A tyrosine stands on one of the target's strands, the only aromatic side chain in the site we are going to look at. Near it lie hydrophobic side chains and a run of acidic ones, and a helix borders the site. The target is a bacterial protein containing a HicB-like antitoxin domain, and the binder is a helical minibinder of 82 residues.

Here is the target: MNYKIDIEQEEDGQYIAEIVELPGVLVYGNSQQEAIAKVQALALRVLADQLEQGELPENHLNLSFVAL

And here is the starting design: SAREERAERRLRRFGPFIEALKDFDPSQMPTAILQLKRTIGELVSPEVGAEAVRDLARIQAQPRTNREVAAEVYEVLKKAFQ

Every structure and outcome here is computed, by modelling the complex and assessing its interface, and none is measured.

Our tyrosine is target Y28. The binder's first helix lies across the strands around it, while the second runs from the target's helix to its P23 and G24 loop and the adjoining strand. Each variant is built on the working design, meaning the best so far, and is compared with it.

## Variant 1: F14->M, Q28->R and R38->Y

Binder F14, on the first helix, rests on target G24 and L26. On the second, Q28 grazes target E55, and R38 forms a salt bridge with target D49 while lying against the similarly charged target R45. When these replacements enter the starting design, predicted binding is essentially unchanged, so we leave them behind.

M14 keeps the same partners, R28 settles against E55, and Y38 gives up the salt bridge but lies on target L42 and R45. Added packing may offset the lost charge pair, though we cannot separate the effects.

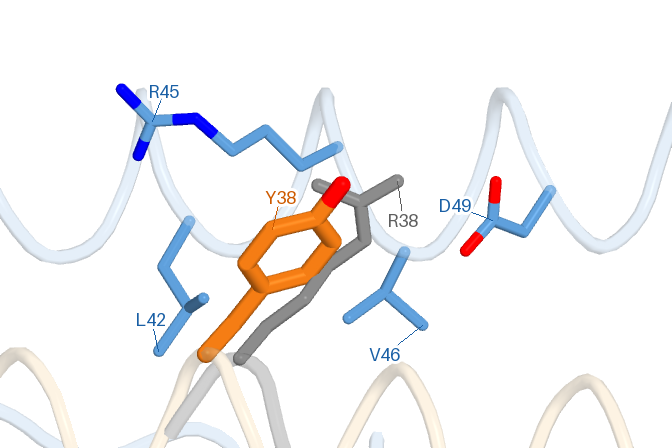
R38->Y is shown with the old side chain in gray, the new one in orange, and target L42, R45, V46 and D49 in blue. Each close-up shows one of several predicted models, with close polar atoms joined by dashes; the discussion ignores those that don't recur across predictions.

## Variant 2: R13->E

Binder R13, on the first helix, pairs with target E8 and stretches over target I16 and L26. The predicted effect of reversing its charge is weaker binding, and we keep the arginine.

The model cannot place this variant reliably, so we have no new contacts to read. Presumably the acidic strands repel a glutamate.

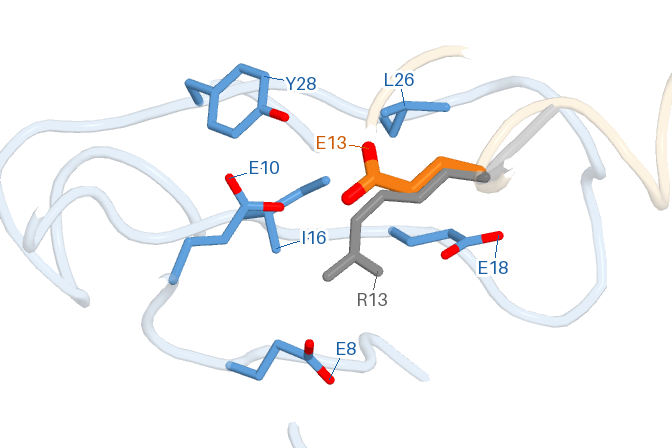
R13->E is laid onto the earlier design's pose, near target E8, E10, I16, E18, L26 and Y28.

## Variant 3: R38->A

Now we trim binder R38, the partner of target D49 and neighbor of R45, to a methyl group. This replacement shifts predicted binding unfavorably, and it is dropped.

Again the pose is uncertain. Since tyrosine is tolerated here alongside other changes, alanine's trouble may be that it gives up both the salt bridge and the bulk that covers the target's helix.

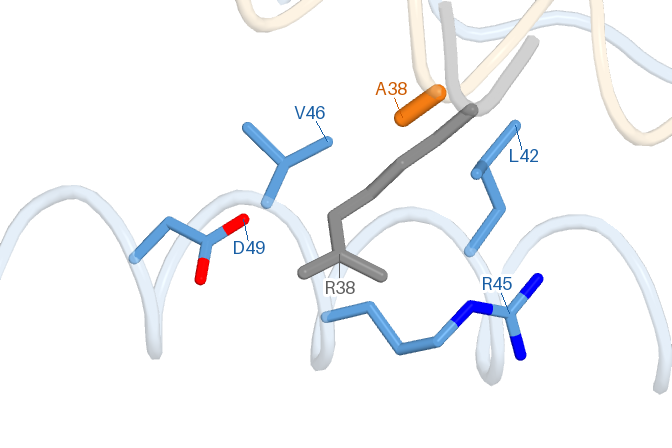
R38->A appears with target L42, R45, V46 and D49.

## Variant 4: R13->L, T31->K and L43->F

We have met binder R13 on target E8, I16 and L26. On the second helix, T31 nestles against target D49, Q50 and E55, hydrogen bonding to the last, and L43 leans on target V27 and Y28. When all three are replaced, modelled binding is weakened, and the working design stands.

No dependable arrangement emerges. Losing the charge of R13 is a plausible cause, but any of the replacements could contribute.

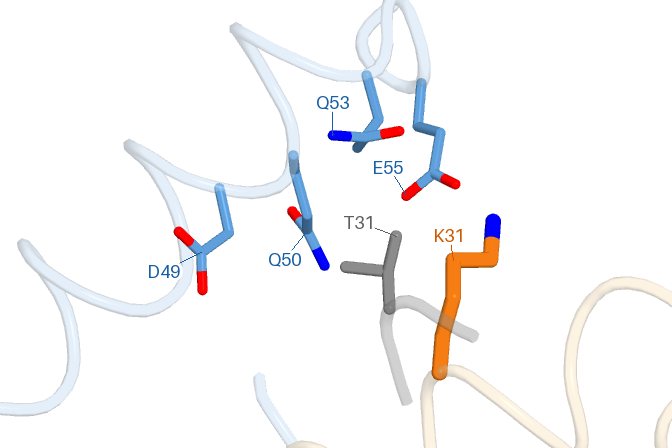
T31->K is drawn beside target D49, Q50, Q53 and E55.

## Variant 5: R10->L

Binder R10, on the first helix, lies against our tyrosine, target Y28. The expected effect of leucine here is much stronger binding, and this variant becomes the working design.

L10 still touches Y28, but look at what happens around it. Binder R6 gains a hydrogen bond to that tyrosine, and binder T39 now sits against target G24. A compact hydrophobic side chain probably suits this patch while leaving room for R6, one turn away, to reach in.

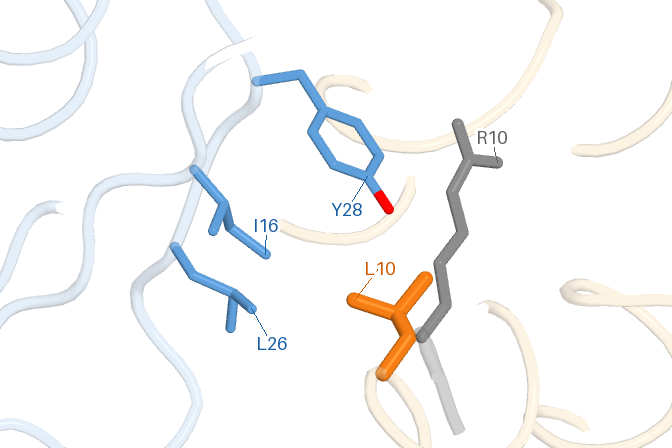
R10->L is shown with target I16, L26 and Y28.

## Variant 6: V69->I

Binder V69 belongs to the fourth helix and has no lasting contact with the target. Placed in the working design, isoleucine leaves predicted binding where it was, so valine stays.

I69 does not engage the target either, which is consistent with a conservative change away from the interface.

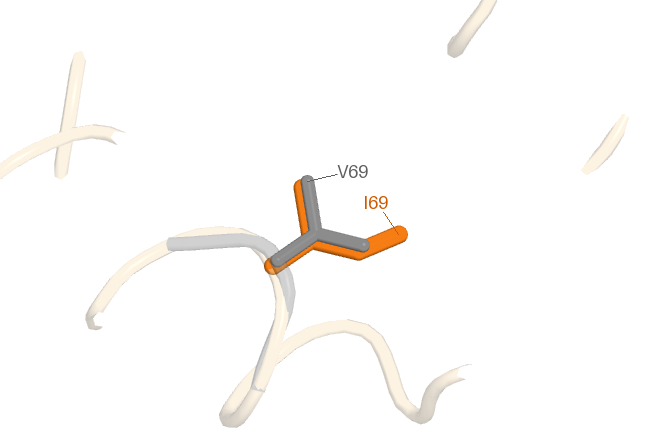
V69->I is shown with no target residue close enough to draw.

## Variant 7: Q35->M, R38->E and E42->H

These positions line the binder's second helix. Q35 hydrogen bonds to the backbone of target P23 and touches V25 and V46. R38 pairs with target D49, while E42 pairs with target K38 and rests on V27. When the replacements go in together, computed binding is weakened, and we keep none.

M35 contacts target G24, V25 and V46 without the hydrogen bond. E38 switches to a salt bridge with target R45, H42 touches target V27 and L42 with no charge partner, and binder L34 loses contact with D49. The new salt bridge apparently cannot repay the combined losses.

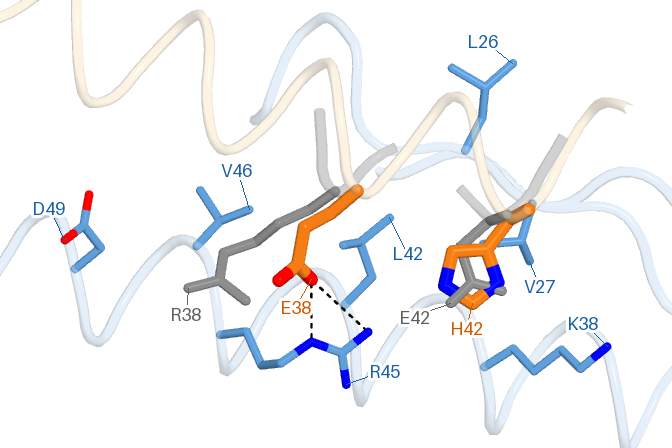
E42->H and R38->E appear among target L26, V27, K38, L42, R45, V46 and D49.

## Variant 8: R13->H

In the working design, binder R13 bridges to both target E8 and E18, and still covers I16 and L26. The predicted effect of histidine is far weaker binding, so arginine remains.

H13 keeps the hydrophobic contacts and hydrogen bonds to E18, but the salt bridges are gone. Histidine is shorter and mostly neutral, which suggests that this position needs reach and positive charge as well as packing.

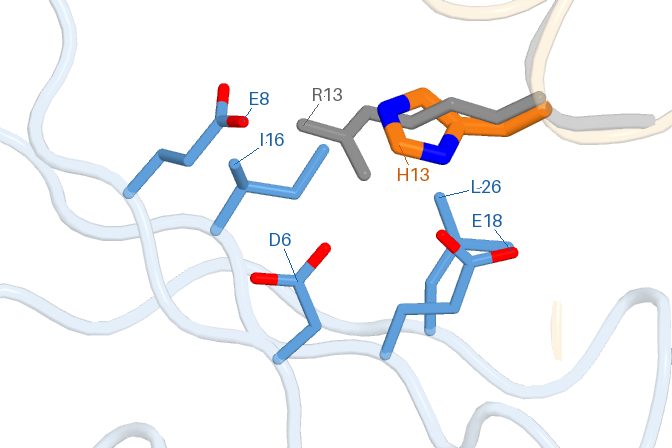
R13->H is drawn with target D6, E8, I16, E18 and L26.

## Variant 9: T31->H

Binder T31 fits against target D49 and Q50 and hydrogen bonds to E55. Histidine in its place moves predicted binding in the unfavorable direction, and we set it aside.

H31 preserves the bond to E55, but touches target Q53 in place of D49 and Q50. The ring may be too large to tuck in where threonine does.

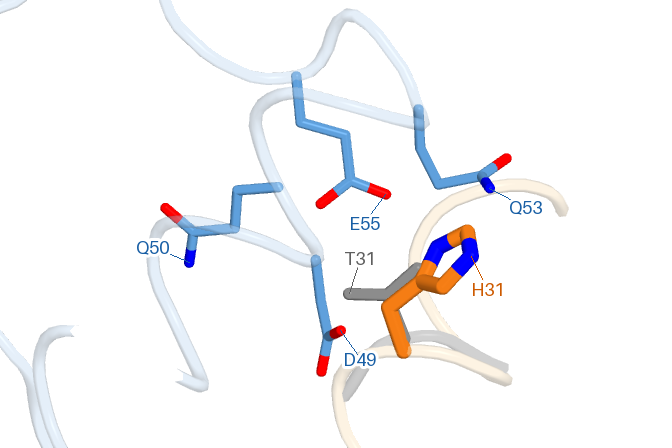
T31->H is shown beside target D49, Q50, Q53 and E55.

## Variant 10: A20->K, D23->T and V69->I

Binder A20 and D23 lie late in the first helix and V69 in the fourth, and none holds a contact with the target. When these replacements are introduced, predicted binding improves, and we carry all three forward.

K20 just brushes target P23, while T23 and I69 stay out of the interface, so the contacts hardly explain the gain. V69->I makes little difference alone, which points toward the other replacements or the combination.

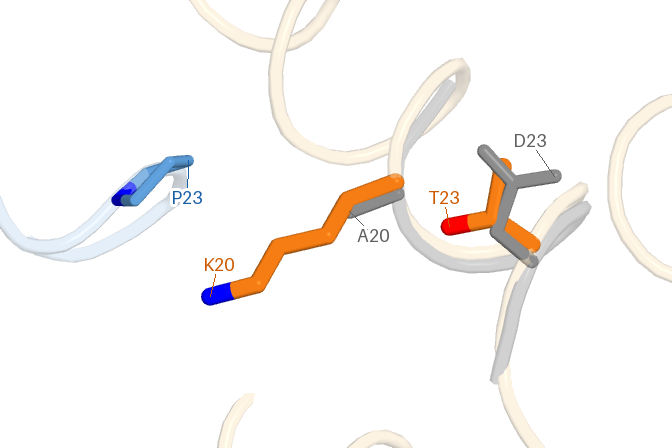
A20->K and D23->T appear with target P23.

## Variant 11: F24->I

Binder F24 sits in the loop after the first helix, with no consistent partner on the target. The expected effect of isoleucine is stronger binding, and it joins the working design.

I24 has no such partner either, so contacts give us no explanation. It might alter how the binder's helices sit together, but that is a guess.

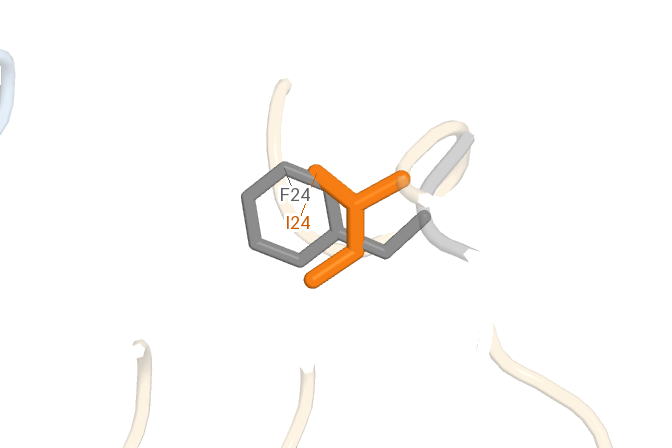
F24->I is shown, with no target residue near enough to include.

## Variant 12: L10->Y

Binder L10 now makes only light contact with target I16, L26 and Y28. Putting tyrosine here shifts modelled binding very unfavorably, and leucine is retained.

Y10 skims I16 and Y28, and binder R13 gains a salt bridge to target E10. But binder R6 loses both its hydrogen bond to Y28 and its packing there. Like the original arginine, a large side chain at position 10 seems to keep R6 from the target's tyrosine.

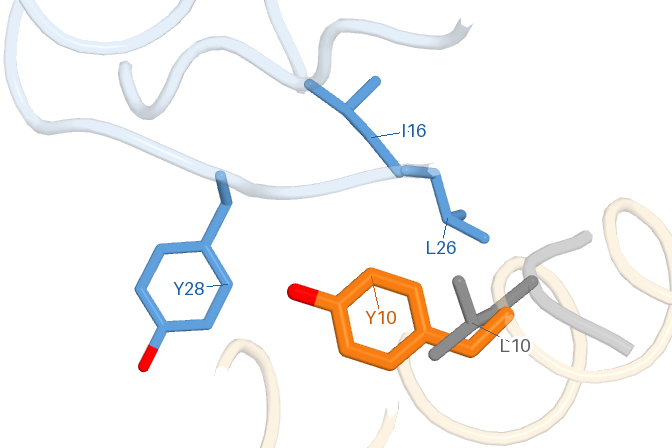
L10->Y is drawn with target I16, L26 and Y28.

## Variant 13: R64->L

Binder R64 is a loop residue that stays clear of the target. When leucine takes its place, computed binding is essentially unchanged, and we do not adopt it.

L64 also stays clear, so the lost charge probably has no role at the interface.

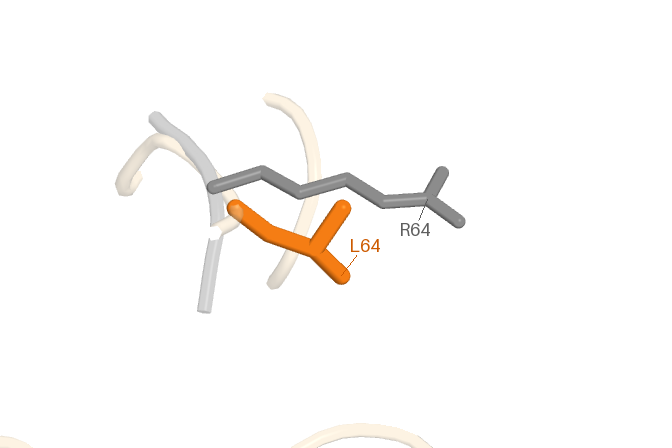
R64->L appears without target residues, as none is close enough.

## Variant 14: R6->Y

Binder R6, early in the first helix, forms a salt bridge with target D12, hydrogen bonds to target Q14 and Y28, and lies against that tyrosine. The expected effect of this replacement is that binding gets weaker, so R6 stays.

Y6 manages only a glancing contact with target E10. A rigid, neutral ring apparently cannot reproduce the network that arginine's flexible chain and charged tip provide.

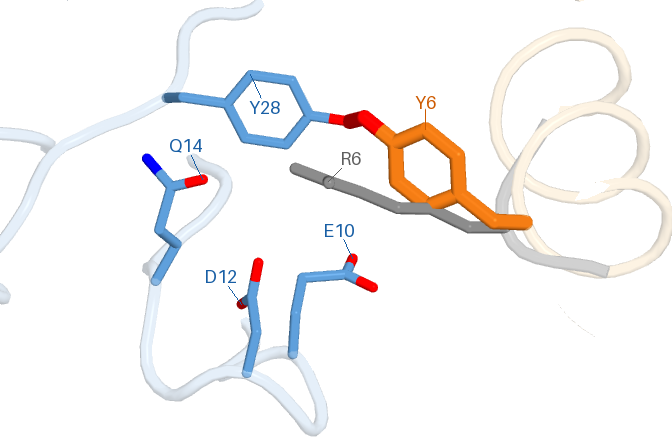
R6->Y is shown near target E10, D12, Q14 and Y28.

## Variant 15: I40->L

Binder I40 is on the second helix, but has no persistent contact with the target. Leucine here leaves predicted binding about where it was, and the working design is unchanged.

L40 makes no lasting contact either. Exchanging hydrophobic side chains of equal size probably disturbs little.

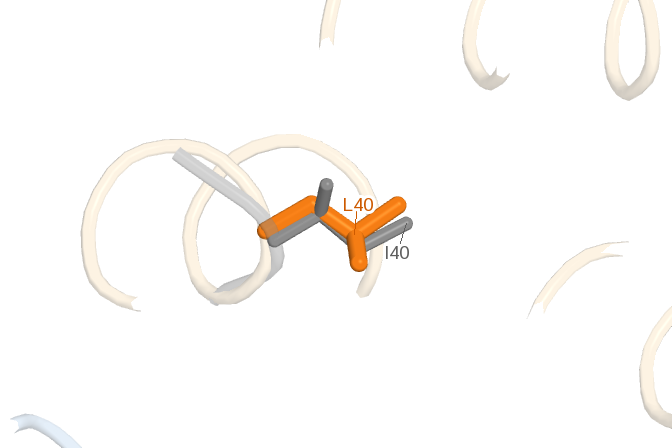
I40->L is shown, with the target too distant to draw.

## Variant 16: R6->V, R38->K and T39->L

Binder R6 holds target D12, Q14 and Y28, and binder R38 pairs with target D49. Its neighbor T39 hydrogen bonds to the backbone of target G24 and touches G24 and L26. With all three replaced, predicted binding is greatly weakened, and none is kept.

The model finds no trustworthy pose. Valine and leucine cannot make the side-chain hydrogen bonds of the residues they replace, and lysine keeps the charge with less reach. Any of these may matter, and we cannot apportion the loss.

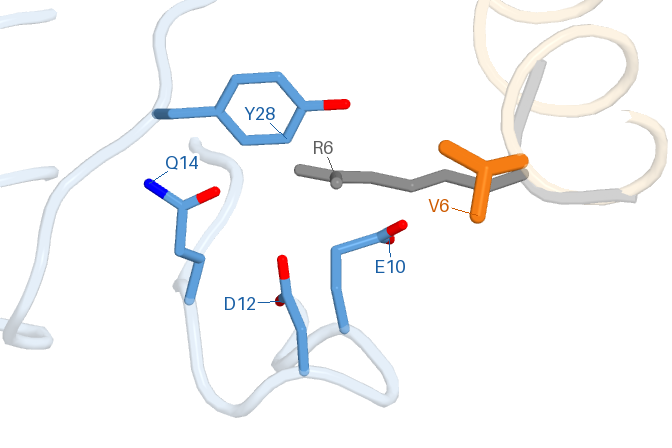
R6->V is laid onto the earlier design's pose, beside target E10, D12, Q14 and Y28.

## Variant 17: L34->V

Binder L34, on the second helix, rests against target D49. With valine, binding is expected to be neither stronger nor weaker, and we stay with leucine.

The shorter V34 only just reaches D49, which suggests that close packing here contributes little.

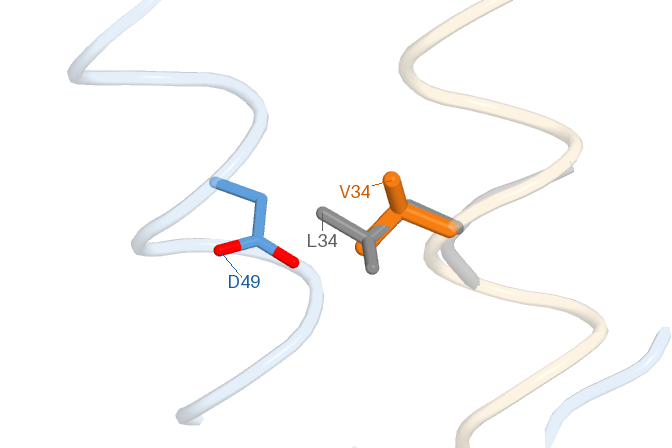
L34->V is drawn beside target D49.

## What this target wants

The best design overall is variant 11, which carries R10->L, A20->K, D23->T, F24->I and V69->I, and is predicted to bind far better than the start.

Here is its sequence: SAREERAERLLRRFGPFIEKLKTIDPSQMPTAILQLKRTIGELVSPEVGAEAVRDLARIQAQPRTNREIAAEVYEVLKKAFQ

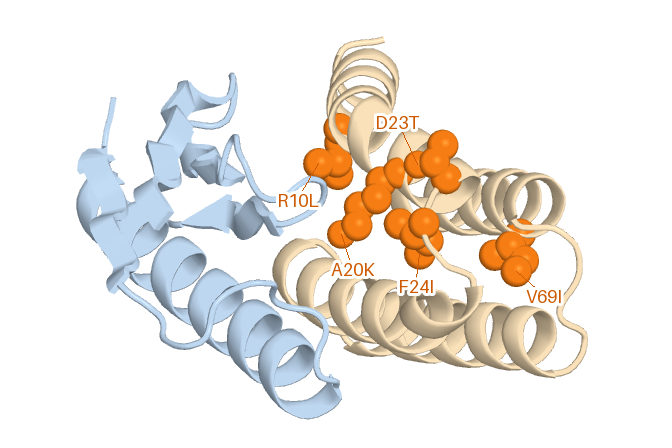
The whole final complex is shown with the target in pale blue, the binder in pale orange, and side chains that differ from the start as orange spheres.

So what do the predictions favor? On the binder's first helix, they favor arginines facing the acidic residues: R13 for target E8 and E18, and R6 for target D12, Q14 and Y28. Between them, position 10 does best with a compact hydrophobic leucine, probably because it lets R6 reach the tyrosine.

On the second helix, they favor a small hydrogen-bonding threonine at 31 and a substantial side chain at 38, where arginine pairs with target D49. Binder Q35 and T39 bond to the backbone of the target's loop, and binder E42 pairs with target K38 and R45. These look worth keeping, although we see them replaced only in groups. Isoleucine at binder position 24 is also favored, as is the set of K20, T23 and I69, for reasons the contacts leave open.

The predictions argue against removing the positive charge at binder position 6 or 13, putting a large side chain at 10 or 31, or cutting 38 down to alanine.